User: The target is imidazole glycerol phosphate synthase subunit hisH from Cyanidium caldarium: MKNIGIINCGMGNLHSVSNAISNIGFNPVIINASKDLVSFACSALVLPGVGSFDLAIDRLEKKNLIEPVKLWIQEDRPFVGICLGLQLLFEGSDEGSKPGLKIFNGYVSQFKHSLVKKVPHMGWNKLYFNRFNTIDNLVPHYFHYDLQPWAYFVHSYYIEPKDCYTFNTTSLTFYGKQKIVSSISYNNILATQFHPEKSGLFGLFILKRFLSSY

The starting nanobody, numbered sequentially rather than by an antibody scheme, is: EVQLVESGGGLVQAGGSLRLFCAASGFTFSSYAMAWLRQAPGKRREWVALINTGGETDYADSVKDRFTISRDNAKNTVSLQMNSLKPEDTAIYFCAAEVWYEGSYVYTDYWGQGTQVTVSS

Backbone model:
């Protein structure tokens, strides 16, 4: 049974993520310090989170996890970012002043009330897939044709990539008039703005397909 | 500037064949999956055929086994061979890159002006 490390940045519902990882046949382990990555011999790493960009960065710094997470990604080891964990991969956020992990070029922006009725974007919403990306093979065929897959969102900020050539946008979502990049992939990175751990069978399938590839 | 220019459309009798062509420029063609879309009068635009960067293909059920998509990365072209044409295939056909879908309907920021295909009964 493979160990999947779940980074504890002190934010978000680690219980829901742990349960999802267990339900799909993996062993979730909580990462509180850099030594946990080595001692548990994790086969993949999950960065979950909701809430404040700056607070998450601060907590990762206090736990000495910034550089180990960057190194994990630089070594092309399997990585999943969920909600805030997607956003932290970018350069920074309108929410705060701290730099992100700078894995990808782009910024995290606040929703404009001229384009959306309510903030946060909260609830179930549709996904539009890009089946032309080879990594998009994570999505089962029947979700592409017969069922419009729906995923659970809760966020007040969204990513605005500067250079889409460095990663593959794997899904889009529309909230009001705002187009949202709802998931991305690059090498062994999968990152979603939605919460796959709260998105029913679709969310579990996405996680299972990705984690089973390693 | 991304440009996609379709050609090869026209009027054809039911049961006939046409071959559509798309010339692409303004981007790294070999790095993008390509598609043919179509839009019949009064209907939403839908995808017809898809081809990824590795040459793997997929087709809408309504055209499977009748249509064939292919690409030539050296010439930056994609083509659609349409056989056994039916009146319901009558539509404007568009070449597209970076296609996103909702069921049979599509979204993309990159498509051409289209070429008309009309199939008479």
């Amino acid at each position: 049974m493979k160990n999947i490390g779940i980074i504890n940045c002190g934010m978000g519902n680690l219980h829901s993520v742990s349960n999802a990882i267990s339900n799909i046949g993996f062993n979730p382990v909580i990462i509180n310090a850099s030594k946990d990555l080595v001692s548990f011999a994790c086969s993949a790493l999950v960065l979950p989170g909701v809430g404040s960009f700056d607070l998450a960065i601060d907590r990762l710094e206090k736990k000495n996890l910034i550089e180990p997470v960057k190194l994990w990604i630089q070594e092309d080891r399997p990585f999943v970012g969920i909600c805030l964990g997607l956003q932290l991969l970018f350069e920074g956020s309108d929410e705060g002043s701290k730099p992100g992990l700078k894995i990808f070029n782009g910024y995290v922006s606040q929703f404009k009330h001229s384009l959306v009725k309510k903030v946060p974007h909260m609830g179930w919403n549709k996904l539009y897939f890009n089946r032309f990306n080879t990594i998009d093979n994570l999505v089962p065929h029947y979700f592409h044709y017969d069922l419009q897959p729906w995923a659970y969102f809760v966020h007040s900020y969204y990513i605005e990539p500067k250079d889409c050539y460095t990663f593959n946008t794997t899904s889009l979502t529309f909230y009001g008039k705002q187009k949202i990049v709802s998931s991305i992939s690059y090498n062994n990175i999968l990152a979603t703005q939605f919460h796959p751990e709260k998105s029913g069978l679709f969310g579990l399938f996405i996680l299972k397909r990705f984690l089973s590839s390693y | 500037e991304v440009q996609l220019v379709e050609s090869g459309g026209g009027l054809v009798q039911a049961g006939g064949s046409l071959r559509l062509f798309c010339a692409a420029s303004g981007f790294t063609f070999s790095s993008y999956a390509m598609a043919w879309l179509r839009q019949a009068p009064g209907k939403r635009r839908e995808w017809v055929a898809l081809i990824n960067t590795g040459g793997e293909t997929d087709y809408a059920d309504s055209v499977k086994d009748r249509f064939t998509i292919s690409r030539d990365n050296a010439k930056n072209t994609v083509s659609l061979q349409m056989n056994s044409l039916k009146p319901e295939d009558t539509a404007i056909y568009f070449c597209a890159a970076e296609v996103w879908y909702e069921g049979s309907y599509v979204y993309t920021d990159y498509w051409g002006q289209g070429t008309q295909v009309t199939v008479s009964s």

Model: Nothing here has been measured; every structure and every effect on binding is a model's prediction.

User: Would Leu50→Met, Trp100→Asp and Tyr101→Ser hurt the binder's grip on the target?

Model: No, predicted binding stays equally poor. Neither version settles into a reliable pose, so there are no contacts to compare. The starting nanobody remains the template.

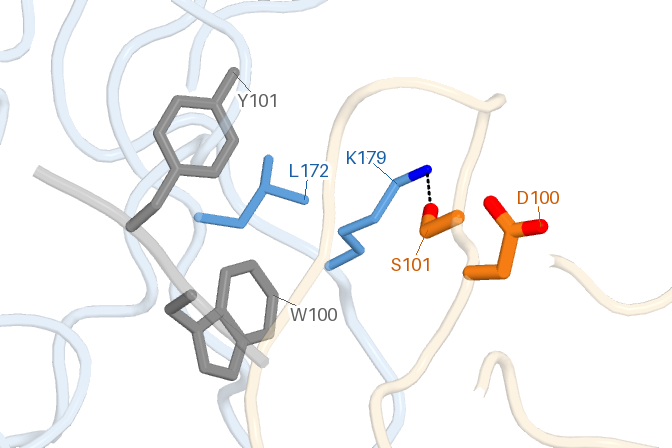
Trp100→Asp and Tyr101→Ser with target Leu172 and Lys179, the old binder overlaid on the new pose (old side chains gray, new orange, target blue). Only one of the repeated predictions is pictured each time, with dashes for its possible hydrogen bonds; only those that persist from model to model count as bonds in the text.

User: Give me a call on Ala33→Val, Leu50→Met, Glu102→Thr and Val106→Ile: keep, cut, or indifferent?

Model: Keep; predicted binding improves, and this mutant becomes the template. A defined pose emerges, with Val33 against target Phe132 and Met50 against target Arg131 and Phe132. In CDR3, Thr102 hydrogen-bonds to the target's Leu127 backbone and rests on its Tyr128, while Ile106 has no lasting partner. Nonpolar side chains plausibly suit the phenylalanine ring, but no single substitution can be credited.

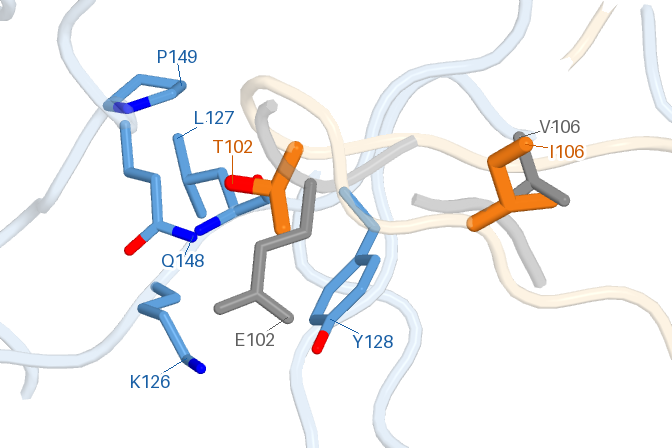
Glu102→Thr and Val106→Ile with target Lys126, Leu127, Tyr128, Gln148 and Pro149.

User: Are Tyr32→His, Val33→Phe, Tyr101→Phe, Ser104→Asp and Ile106→Phe likely to make the binder stickier?

Model: Yes, it is predicted to be stickier, and all five enter the template. In CDR1, the larger Phe33 reaches target Asn130 as well as Phe132. Phe101 keeps a backbone hydrogen bond with target Phe129 and contact with Arg131 but, lacking the hydroxyl, loses the bond to Asp136. His32, Asp104 and Phe106 make no stable contacts. Some packing disappears, including against target Tyr165, Leu172 and Lys179, so the contacts only partly explain the gain.

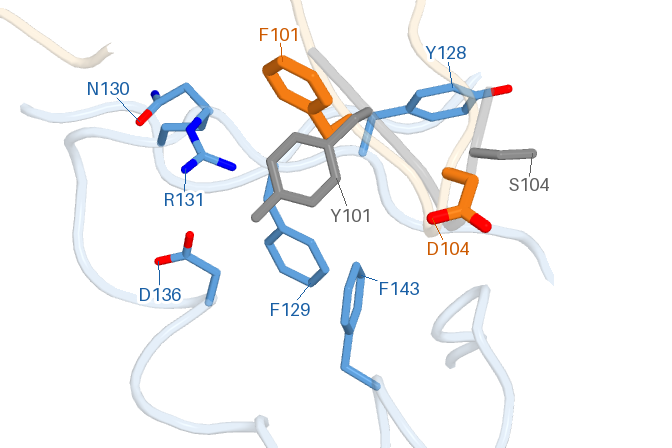
Tyr101→Phe and Ser104→Asp with target Phe129, Asn130, Arg131, Asp136 and Phe143.

User: State whether Asp104→Asn is favourable or unfavourable for binding.

Model: Neither; it is modelled as neutral. Asp104 has no regular partner, and the uncharged amide only grazes target Tyr145. The template stands.

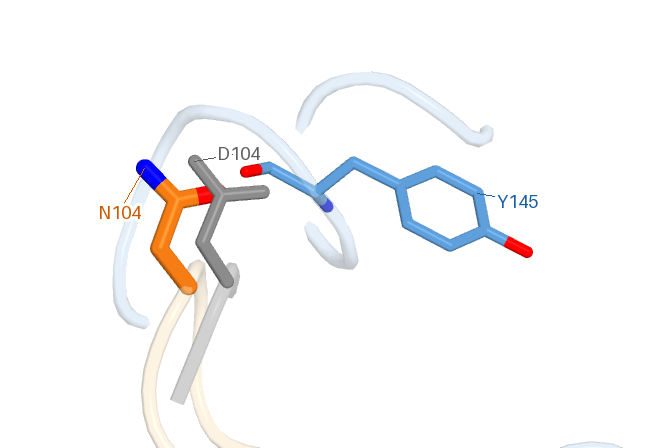
Asp104→Asn with target Tyr145.

User: True or false: with Glu56→Tyr, Asp104→Ser and Tyr105→Glu, the mutant no longer binds as well as the template.

Model: False; it is expected to bind about as well, and the template is unchanged. Where Tyr105 leaned on target Gln148, Glu105 hydrogen-bonds to it and forms a salt bridge with target Lys126. Binder Ser31 also picks up target Tyr165, while Ser104 stays free. However, Tyr56 in CDR2 gives up most of the glutamate's contact with target Phe132, so gains and losses may cancel.

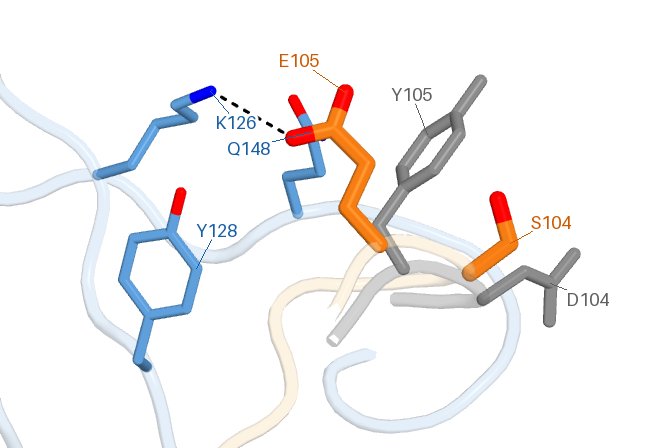
Tyr105→Glu and Asp104→Ser with target Lys126, Tyr128 and Gln148.

User: Would Glu98→Ile and Tyr107→Ile hurt the binder's grip?

Model: Yes, predicted binding weakens greatly, so neither is kept. The mutant has no dependable pose. In the template, Tyr107 lies against target Tyr128 and Phe174, whereas Glu98 merely brushes Tyr165. Losing that aromatic packing is a plausible cause, though the two substitutions are not separated.

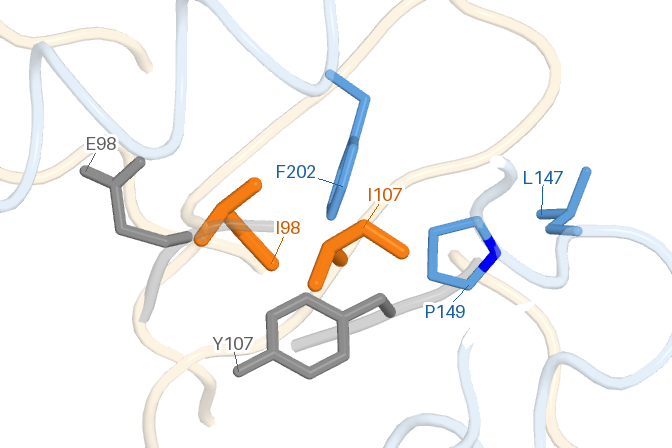
Tyr107→Ile and Glu98→Ile with target Leu147, Pro149 and Phe202, the old binder overlaid on the new pose.

User: Your call on Asp104→Ser and Tyr105→Glu: keep, cut, or indifferent?

Model: Keep; computed binding improves, making this the template. Glu105 trades the tyrosine's packing against target Gln148 for a salt bridge with Lys126. Ser104 skims target Tyr145, and binder Ser31 regains target Tyr165. The same pair gives no gain alongside Glu56→Tyr, which suggests that Tyr56 offsets its benefit.

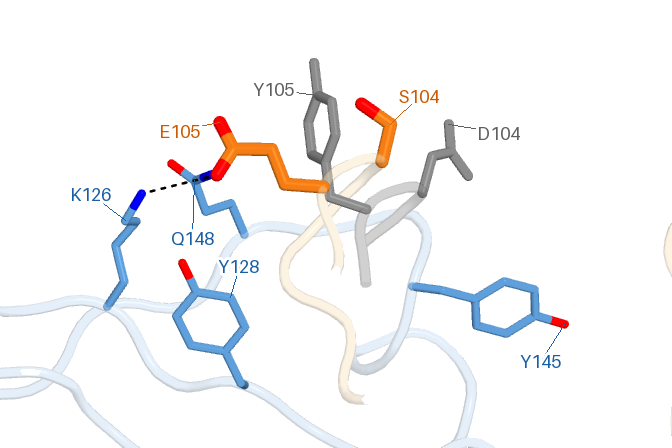
Tyr105→Glu and Asp104→Ser with target Lys126, Tyr128, Tyr145 and Gln148.

User: Are Glu56→Tyr and Glu98→Gln likely to make the binder stickier?

Model: No, it is predicted to be less sticky, so the template stays. Tyr56 again loosens the contact with target Phe132, and neither residue at 98 engages the target steadily. Binder Tyr107 gains target Leu172, but binder Gly103 loses its backbone hydrogen bond with target Leu147, which may leave CDR3 less well anchored.

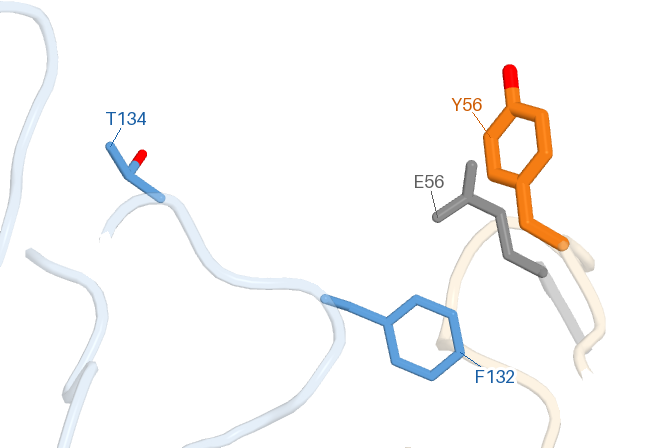
Glu56→Tyr with target Phe132 and Thr134.

User: Is Ser31→Asp with Ala97→Val favourable or unfavourable?

Model: Neither; the prediction is neutral, and the pair is dropped. Asp31 sits against target Tyr165 as the serine did, and position 97 stays out of contact. Binder Asp58 gains packing with target Arg131, while binder Glu56 slips off target Phe132.

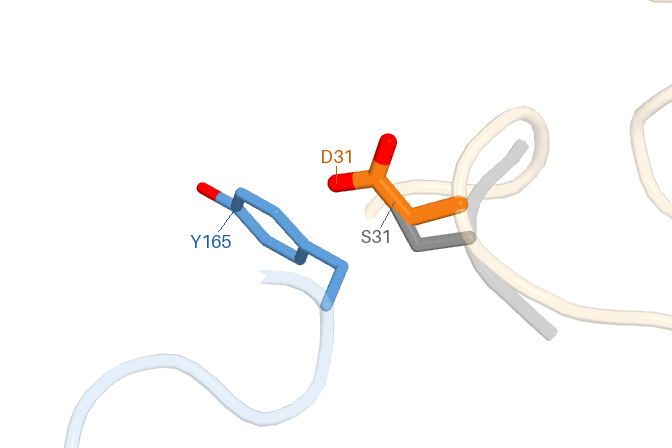
Ser31→Asp with target Tyr165.

User: True or false: with Glu56→Tyr and Ser104→Lys, the mutant binds less well than the template.

Model: False; modelled binding is about the same, so the template holds. The long Lys104 reaches target Asp146, where serine only grazed Tyr145. Against that, Tyr56 hardly meets target Phe132, and binder Ser31 loses target Tyr165.

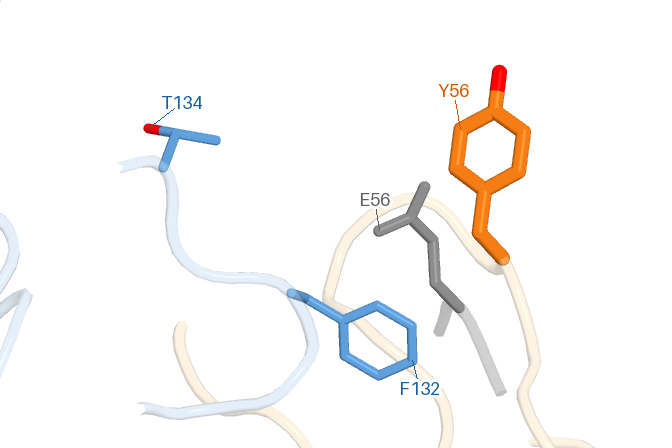
Glu56→Tyr with target Phe132 and Thr134.

User: Would Ser31→Asp, Ala97→Thr, Ser104→Lys and Glu105→Asp hurt the binder's grip?

Model: No, they are predicted to improve it, and all four join the template. Asp31 retains target Tyr165, and Lys104 lies against the oppositely charged target Asp146. Thr97 has no steady partner, and the shorter Asp105 loses the salt bridge to target Lys126. Elsewhere, binder Phe33 adds target Asn133, and the backbone of binder Val99 hydrogen-bonds to target Asn130. The loops may seat better overall, but the credit belongs to the combination.

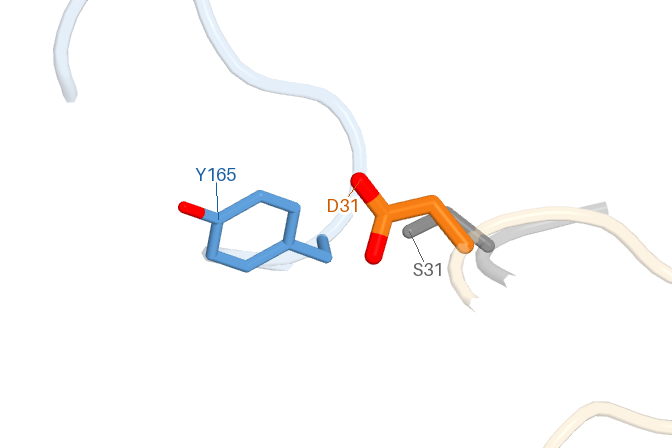
Ser31→Asp with target Tyr165.

User: Keep, cut, or indifferent on Thr102→Val?

Model: Cut; predicted binding is far worse. Valine is about threonine's size but has no hydroxyl, and the hydrogen bond to the target's Leu127 backbone disappears. Val102 still meets target Tyr128 and adds Lys126, Gln148 and Pro149. Other contacts shift too: binder His32 and Thr53 reach target Tyr165, Phe101 moves from target Phe143 to His144, and Lys104 leaves target Asp146. The new contacts apparently cannot replace a hydrogen bond that positions the loop.

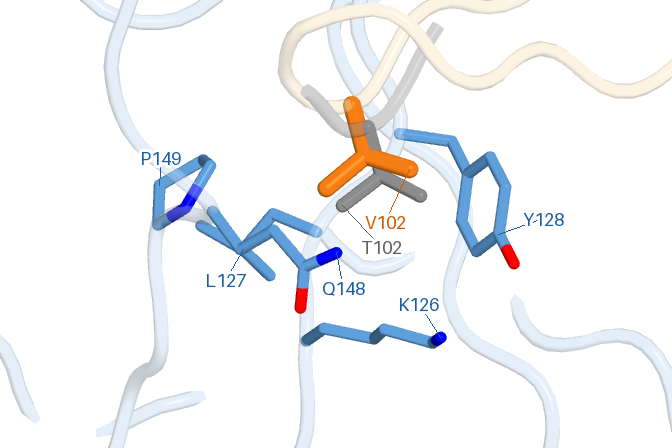
Thr102→Val with target Lys126, Leu127, Tyr128, Gln148 and Pro149.

User: Is Lys104→Asp likely to make the binder stickier?

Model: No, expected binding is about unchanged, and Lys104 stays. The contact with target Asp146 goes, as does the backbone bond between binder Gly103 and target Leu147. Neither seems essential here, so losing that bond is unlikely to explain the decline with Glu56→Tyr and Glu98→Gln by itself.

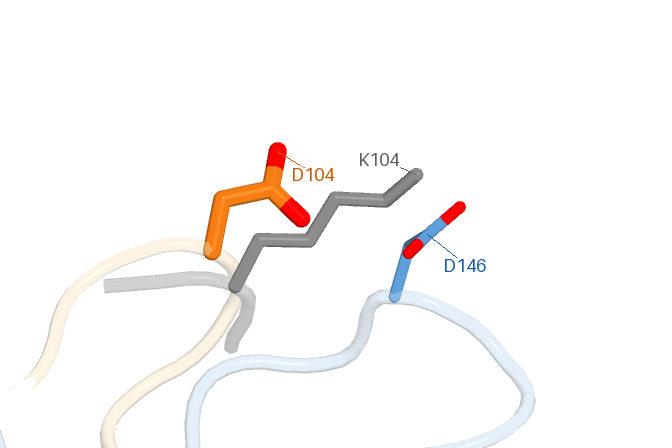
Lys104→Asp with target Asp146.

User: State whether Met50→Asp with Asp109→Gln is favourable or unfavourable.

Model: Neither; it is computed to be neutral, and the template is retained. Asp50 keeps target Phe132 but loses Arg131, and Gln109 turns a salt bridge with target Lys179 into a hydrogen bond. Packing with target Tyr165, Asn133 and Phe143 is lost, while binder Tyr107 gains target Leu172. The contacts do not explain why this costs so little.

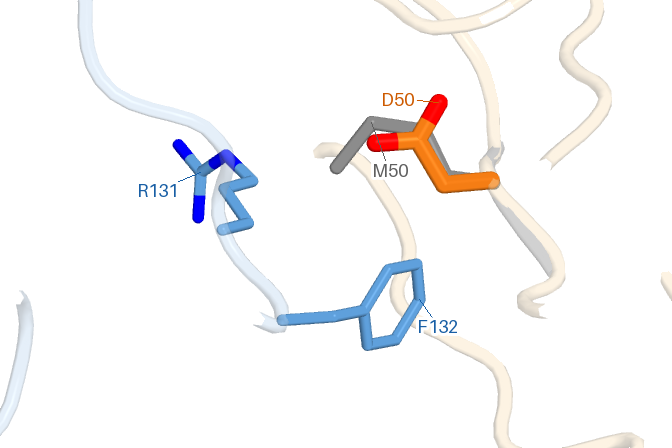
Met50→Asp with target Arg131 and Phe132.

User: Which design is best overall?

Model: The template formed by adding Ser31→Asp, Ala97→Thr, Ser104→Lys and Glu105→Asp, which also inherits His32, Phe33, Met50, Phe101, Thr102 and Phe106. It is predicted to bind far better than the start, with moderate confidence in its interface.

Its sequence is: EVQLVESGGGLVQAGGSLRLFCAASGFTFSDHFMAWLRQAPGKRREWVAMINTGGETDYADSVKDRFTISRDNAKNTVSLQMNSLKPEDTAIYFCATEVWFTGKDFYTDYWGQGTQVTVSS

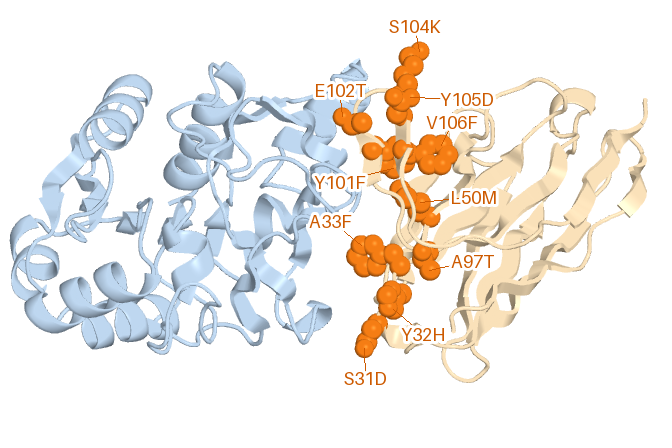
The final complex, with the target pale blue, the binder pale orange and side chains that differ from the start as orange spheres.

User: What does this target want from a binder?

Model: The predictions favour a CDR3 hydrogen-bonded along target residues 127 to 130. The clearest preference is for Thr102, whose hydroxyl can reach the target's Leu127 backbone, alongside backbone bonds from binder Val99 and Phe101. Aromatic side chains supply the packing: binder Trp100 and Tyr107 around target Tyr128, Phe101 against target Arg131 and Phe143, and Phe33 on target Phe132. Binder Asp58 and Asp109 pair with target Arg131 and Lys179, though one mutant tolerates glutamine at 109.

Position 104 accepts either charge, and a salt bridge from 105 appears optional. The predictions argue against valine at 102, isoleucines at 98 and 107 together, and tyrosine at 56, which appears in no improved mutant.